A phenylalanine lies on one strand of this target, with other hydrophobic side chains around it and a short, charged loop just beyond. The target is a Holliday junction resolvase from the TACK group of archaea, possibly one domain of it, and the binder is a nanobody.

Target sequence: MPNTRYRKGYRFEVRVRKFLEGLGYKVFRSAGSKPLDLIAFSRDRIFFIECKVRVNRSTLKRSGSRIIELARGTNAKPLIAFRDENNKIRFYDPVENREYTIPYIRSIDKYI

Starting nanobody: EVQLVESGGGLVQAGGSLRLSCVASGITLSSSFNAWYRQPPGNERDWVATIFKGMTFYADSVKGRFTVSRDNAKNTLYLQMNSLEPEDTATYYCWDHNEGIWGQGTLVTVSS

Every structure and outcome here is a model's prediction, plausible but never checked by experiment. Residues are numbered sequentially along each chain, without an antibody numbering scheme. Each variant is compared with its parent, the best design so far. The first parent is the starting nanobody, which the model cannot place reliably on the target.

Would you expect G100→N, in the binder's CDR3, to loosen its hold on the target? No, the predicted hold is about the same. Asparagine adds a polar side chain, but neither version settles into a definite position, so there are no contacts to compare. The parent stays.

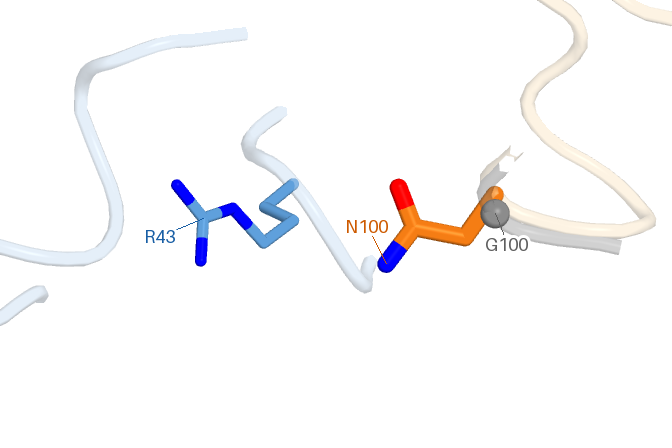
G100→N near target R43, with the old side chain in gray, the new one in orange and the target in blue. In every panel, a dashed line is a polar contact in that particular model; the text follows the consensus of the predictions, so the two can differ.

Is binding preserved, improved or reduced following F33→R in CDR1? Preserved, in the prediction. A long cation replaces an aromatic ring, yet the binder's placement remains uncertain and the substitution is set aside.

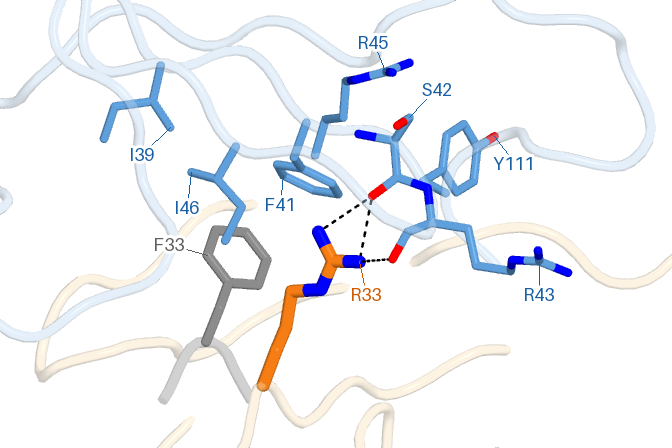
F33→R, with target I39, F41, R43 and I46 among the residues drawn.

Where does M55→T in CDR2 belong: stronger binder, weaker binder or no change? Weaker binder, by the model's estimate. Threonine is shorter and more polar than methionine, but with neither design reliably docked, contacts cannot explain the drop. M55 stays.

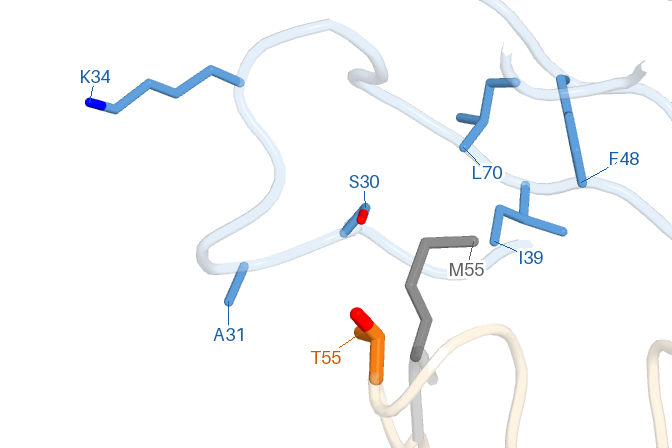
M55→T, with target S30, K34, I39 and F48 among its neighbors.

Is binding lost with F33→H in CDR1 plus T50→E and G54→D in CDR2? Yes, predicted binding declines. The variant adds two acidic side chains and a more polar ring. There is still no dependable complex, and the three effects cannot be separated. None is kept.

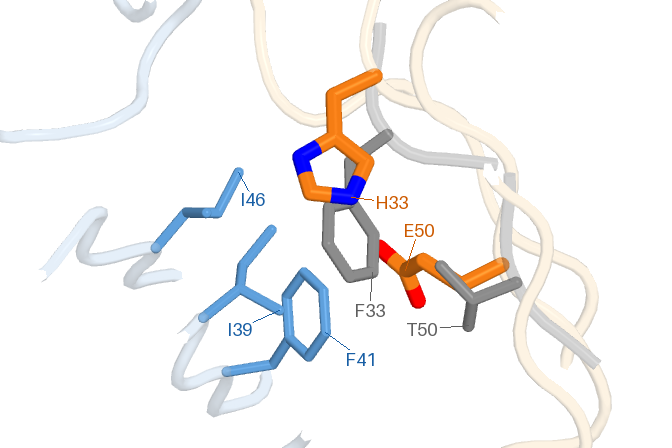
F33→H and T50→E beside target I39, F41 and I46.

Is it worth making M55→Y and F57→G in CDR2 together with H97→Q in CDR3? Probably, yes: a gain in binding is predicted. The nanobody now takes up a definite position. Its Y55 rests against target S30, L36 and I39, while G57 just grazes target F28. Its Q97 lies against target I46 and hydrogen bonds to N75.

A tyrosine ring suits hydrophobic neighbors, glycine takes little room, and glutamine offers an amide on a flexible arm. Any of these could help, and none can take the credit alone. All three pass into the new parent.

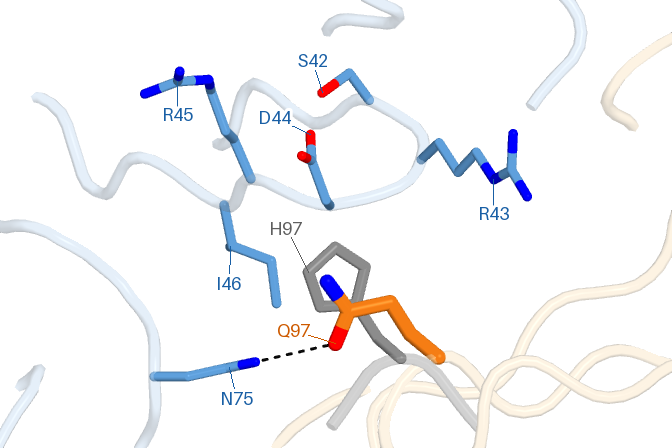
H97→Q beside target residues S42 to I46 and N75.

Would you expect W95→I in CDR3 to loosen the hold? Yes, it loosens in the model. The tryptophan brushes target S42, R43 and I112, whereas isoleucine sits against I112 alone. Binder F33 gains a contact with target I39, but that does not rescue the variant. The broad indole probably covers this patch better than a small branched side chain can. W95 stays.

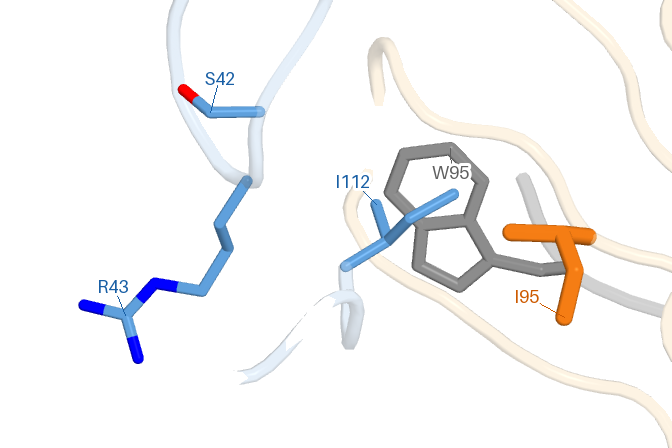
W95→I beside target S42, R43 and I112.

On this parent, is binding preserved, improved or reduced following G100→N? Improved, and by a large predicted margin. Glycine makes no lasting contact, but asparagine lies against target R43, and binder Q97 picks up a contact with D44. CDR3 appears to fit the target's charged loop more closely, and replacing glycine may also steady its backbone.

The same substitution made no difference in the starting nanobody, which suggests that it helps only once the rest of the binder is seated. N100 is carried forward.

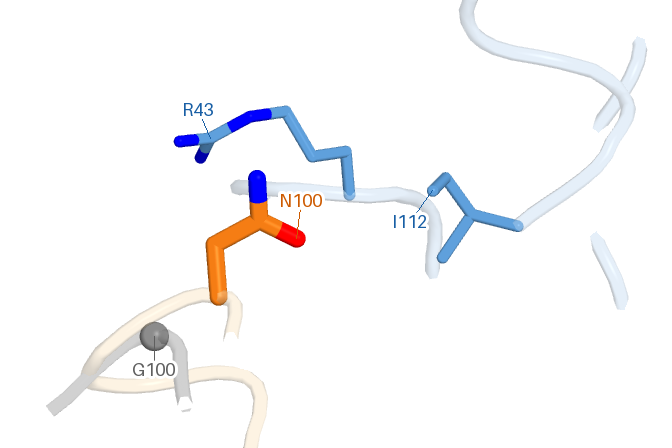
G100→N beside target R43 and I112.

Does G57→I in CDR2 give a stronger binder, a weaker binder or no change? A much weaker binder is predicted. Glycine makes only glancing contact with target F28, and with isoleucine the model can no longer place the nanobody reliably. A branched side chain may crowd F28 or deny the binder a backbone shape that glycine allows. G57 stays.

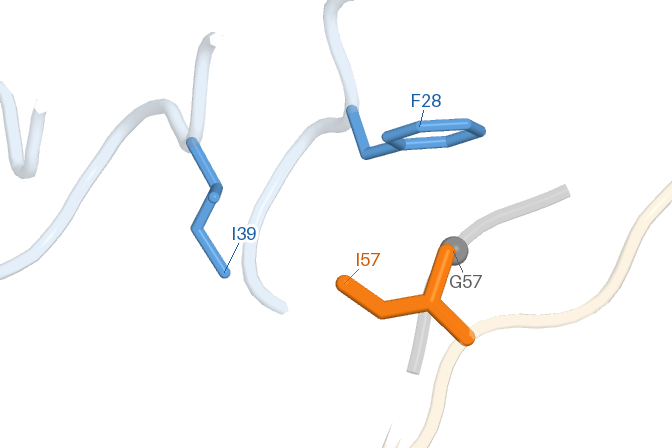
G57→I near target F28 and I39.

Is binding lost with F33→L in CDR1? No, the model predicts a gain. Leucine nestles against target F41 and I46, just as phenylalanine does, and binder T50 now reaches F41 too. The smaller side chain plausibly keeps the hydrophobic contact while letting its neighbor move closer. L33 joins the parent.

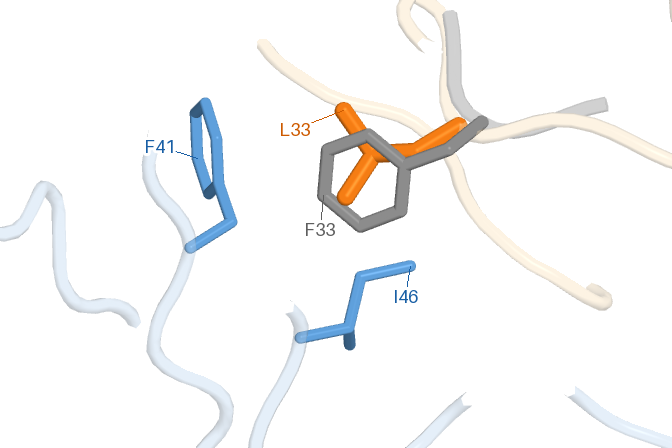
F33→L against target F41 and I46.

Is S31→N in CDR1 worth making? Not for binding, where no real change is expected. Neither small polar side chain keeps up a contact with the target, so the position seems to have little to contribute. The parent keeps S31.

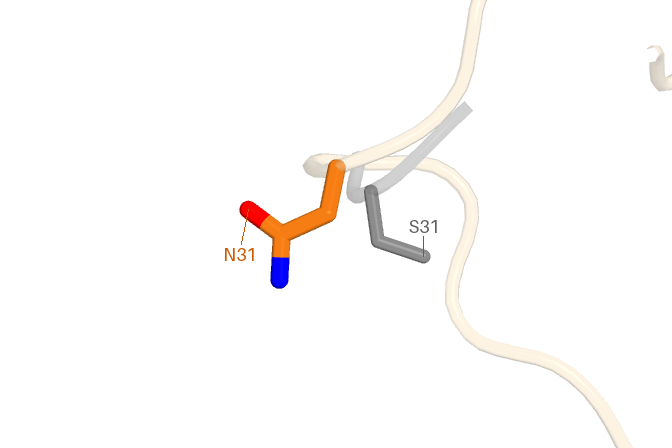
S31→N, with no target residue close enough to be drawn.

Would you expect F52→I in CDR2 to loosen the hold? No, the computed hold is essentially unchanged. Isoleucine keeps the ring's contacts with target I46, F48 and T74 and adds I39. Binder K53 also gains hydrogen bonds to the backbone of target L70 and R72, and binder N98 gains one to target N75.

These extra contacts bring no clear benefit. The patch seems to accept either an aromatic or an aliphatic hydrophobe, and F52 stays.

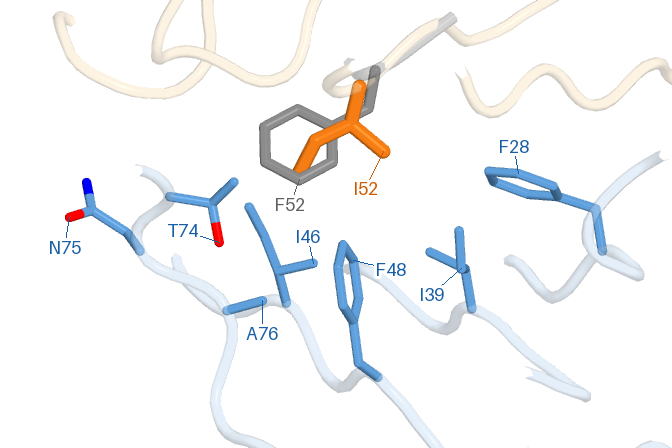
F52→I among target I39, I46, F48 and T74.

Is binding preserved, improved or reduced following G57→V in CDR2 with W95→E and N100→Y in CDR3? Greatly reduced, according to the model, which loses any clear placement of the binder. In the parent, G57 skims target F28, W95 covers F41, R43 and I112, and N100 meets R43.

Valine may repeat the trouble isoleucine caused at position 57, glutamate removes a large nonpolar surface, and tyrosine adds bulk by the loop. The blame cannot be divided among them, and all three are dropped.

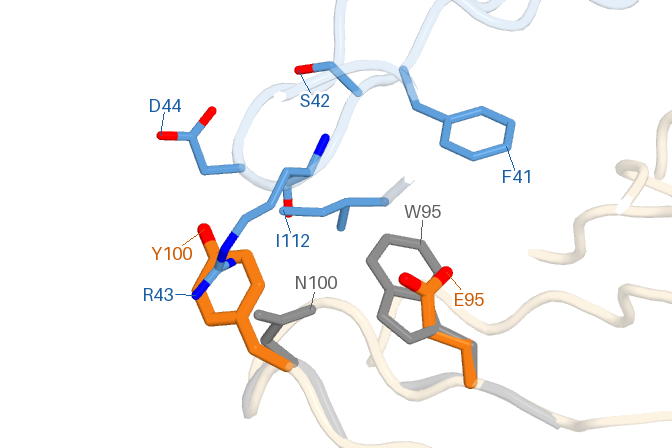
W95→E and N100→Y laid onto the parent's pose, near target F41, R43, D44 and I112.

Does N98→R in CDR3 make a stronger binder, a weaker binder or no change? No appreciable change is predicted. Asparagine touches target N75 only lightly, and arginine finds no steady partner. So marginal a contact appears to be dispensable. The parent keeps N98.

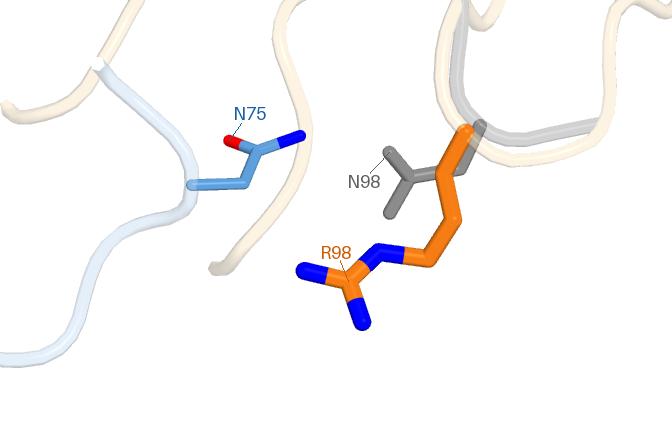
N98→R near target N75.

Is binding lost with T56→K in CDR2? No, it is predicted to be preserved. Threonine and lysine both just brush target F28 and R29. The added positive charge has no evident cost despite that arginine, perhaps because lysine can turn toward solvent. T56 stays.

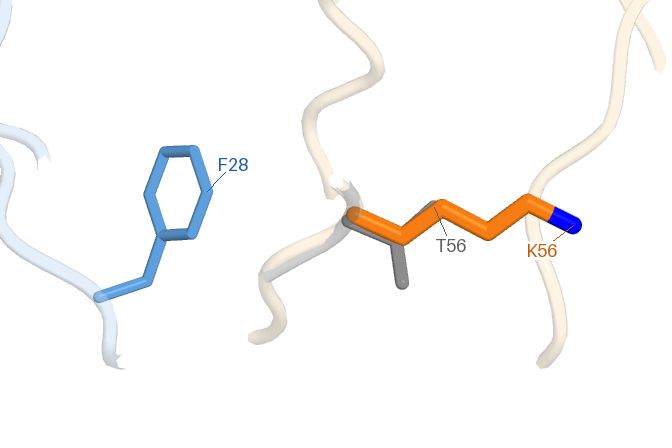
T56→K near target F28.

Is Q97→N in CDR3 worth making? Probably not, as binding is predicted to fall steeply. In this parent, glutamine hydrogen bonds to the backbone of target S42 and R45 while lying against R43 and I46. Asparagine bonds to the backbone of S42 and R43 instead, and loses the close fit against R43 and I46.

The two side chains carry the same amide and differ by one methylene group. That extra length apparently lets glutamine reach its backbone partners and fill the space beside them. Q97 stays.

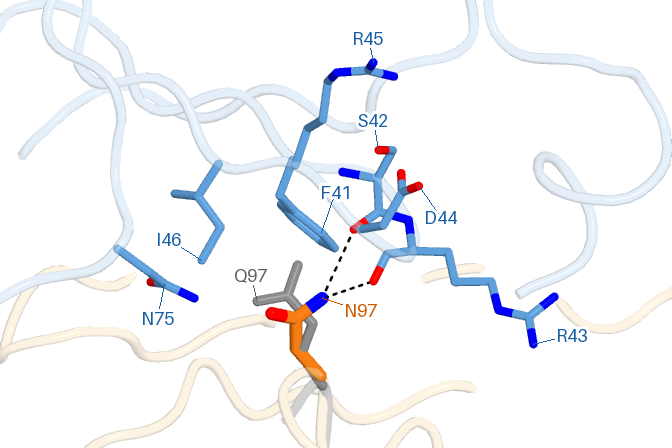
Q97→N beside target residues F41 to I46 and N75.

Would you expect T50→P and Y55→E in CDR2, with Q97→L in CDR3, to loosen the hold? Yes, the predicted hold loosens sharply. Proline keeps threonine's contacts with target F28 and F41. Glutamate still meets target S30 and I39 and hydrogen bonds to S30, S33 and the backbone of A31, but gives up tyrosine's contacts with K34, L36 and F48. Leucine retains only target I46 and has no amide for the loop backbone.

Elsewhere, binder W95 loses target R43, while binder D46 forms a salt bridge with target K26. The new polar contacts seem a poor exchange for what is lost, although no single substitution can be blamed. The parent stays.

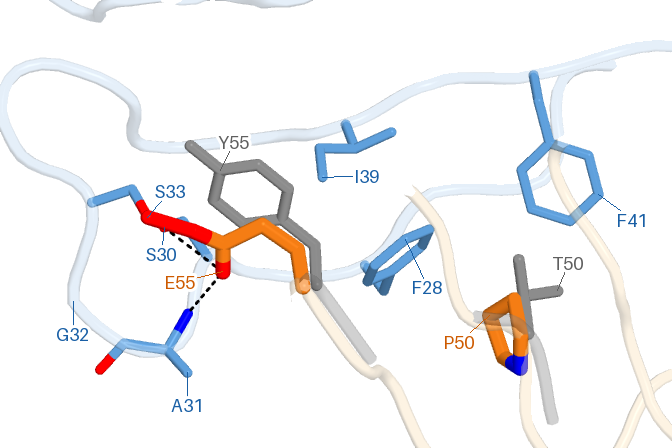
Y55→E and T50→P near target F28, S30, A31, S33, I39 and F41.

Is binding preserved, improved or reduced following L33→F in CDR1, F52→G in CDR2 and N100→I in CDR3? Heavily reduced in the prediction, with no trustworthy placement left. In the parent, L33 meets target F41 and I46, F52 meets I46, F48 and T74, and N100 meets R43.

Earlier parents docked with F33, so that reversal is unlikely to be the whole cause. Stripping the side chain from position 52 and putting a hydrophobe by the charged loop are both plausible contributors. None of the three is kept.

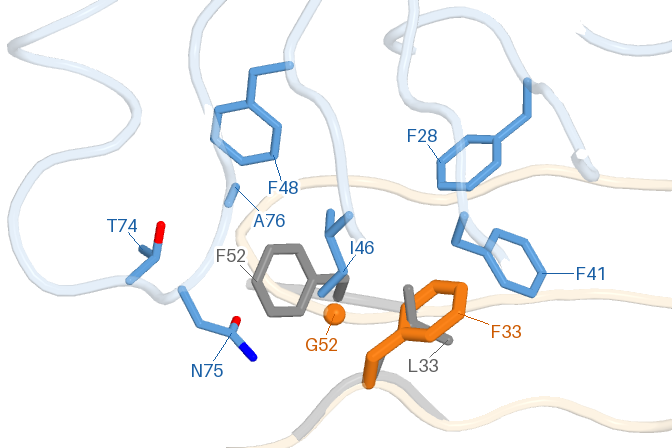
L33→F and F52→G laid onto the parent's pose, near target F41, I46, F48 and T74.

Where does T56→I in CDR2 belong: stronger binder, weaker binder or no change? No change to speak of is expected. Isoleucine keeps the faint contacts with target F28 and R29 and adds an equally faint one with A31. Polar, charged and hydrophobic residues all fare alike here, which suggests a position on the rim of the interface. T56 stays.

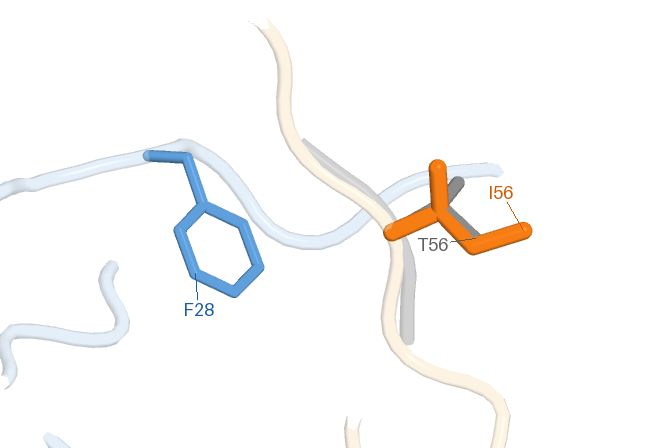
T56→I near target F28.

The best design overall is therefore the parent that carries F33→L, M55→Y, F57→G, H97→Q and G100→N. Its predicted binding is far better than that of the starting nanobody, and its interface is modelled with confidence.

Final nanobody: EVQLVESGGGLVQAGGSLRLSCVASGITLSSSLNAWYRQPPGNERDWVATIFKGYTGYADSVKGRFTVSRDNAKNTLYLQMNSLEPEDTATYYCWDQNENIWGQGTLVTVSS

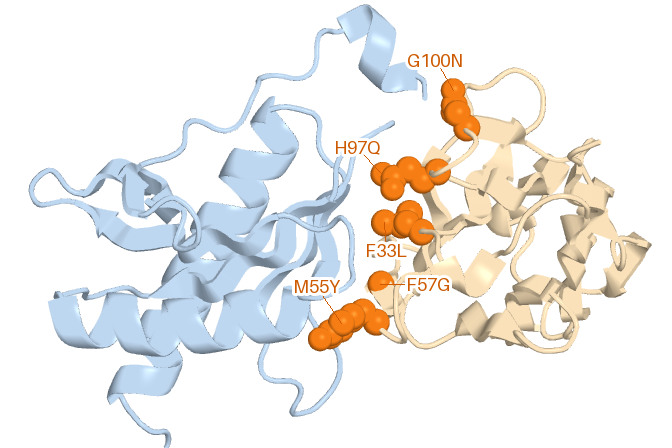
The whole final complex, with the target in pale blue, the binder in pale orange and the side chains that differ from the start as orange spheres.

The predictions favor a binder that covers the target's hydrophobic strands around F41, including F28, I39, I46 and F48. Leucine suits binder position 33 better than phenylalanine, position 52 takes phenylalanine or isoleucine, and Y55 spans the surface from target S30 to F48. Binder T50 and framework W47 lie against target F28 and F41, while framework E44 and W102 meet target Y111 and I112, though none of these four is tested alone.

At the target loop from S42 to R45, the predictions favor glutamine at binder position 97 to reach the backbone, asparagine at 100 against R43, and a broad tryptophan at 95 spanning F41, R43 and I112. Position 57 is best left as glycine, while the substitutions tried at 31, 56 and 98 make little difference. The changes to avoid are a branched side chain at 57, a shorter amide at 97, a smaller hydrophobe at 95 and, more tentatively, giving up hydrophobic coverage for extra polar contacts.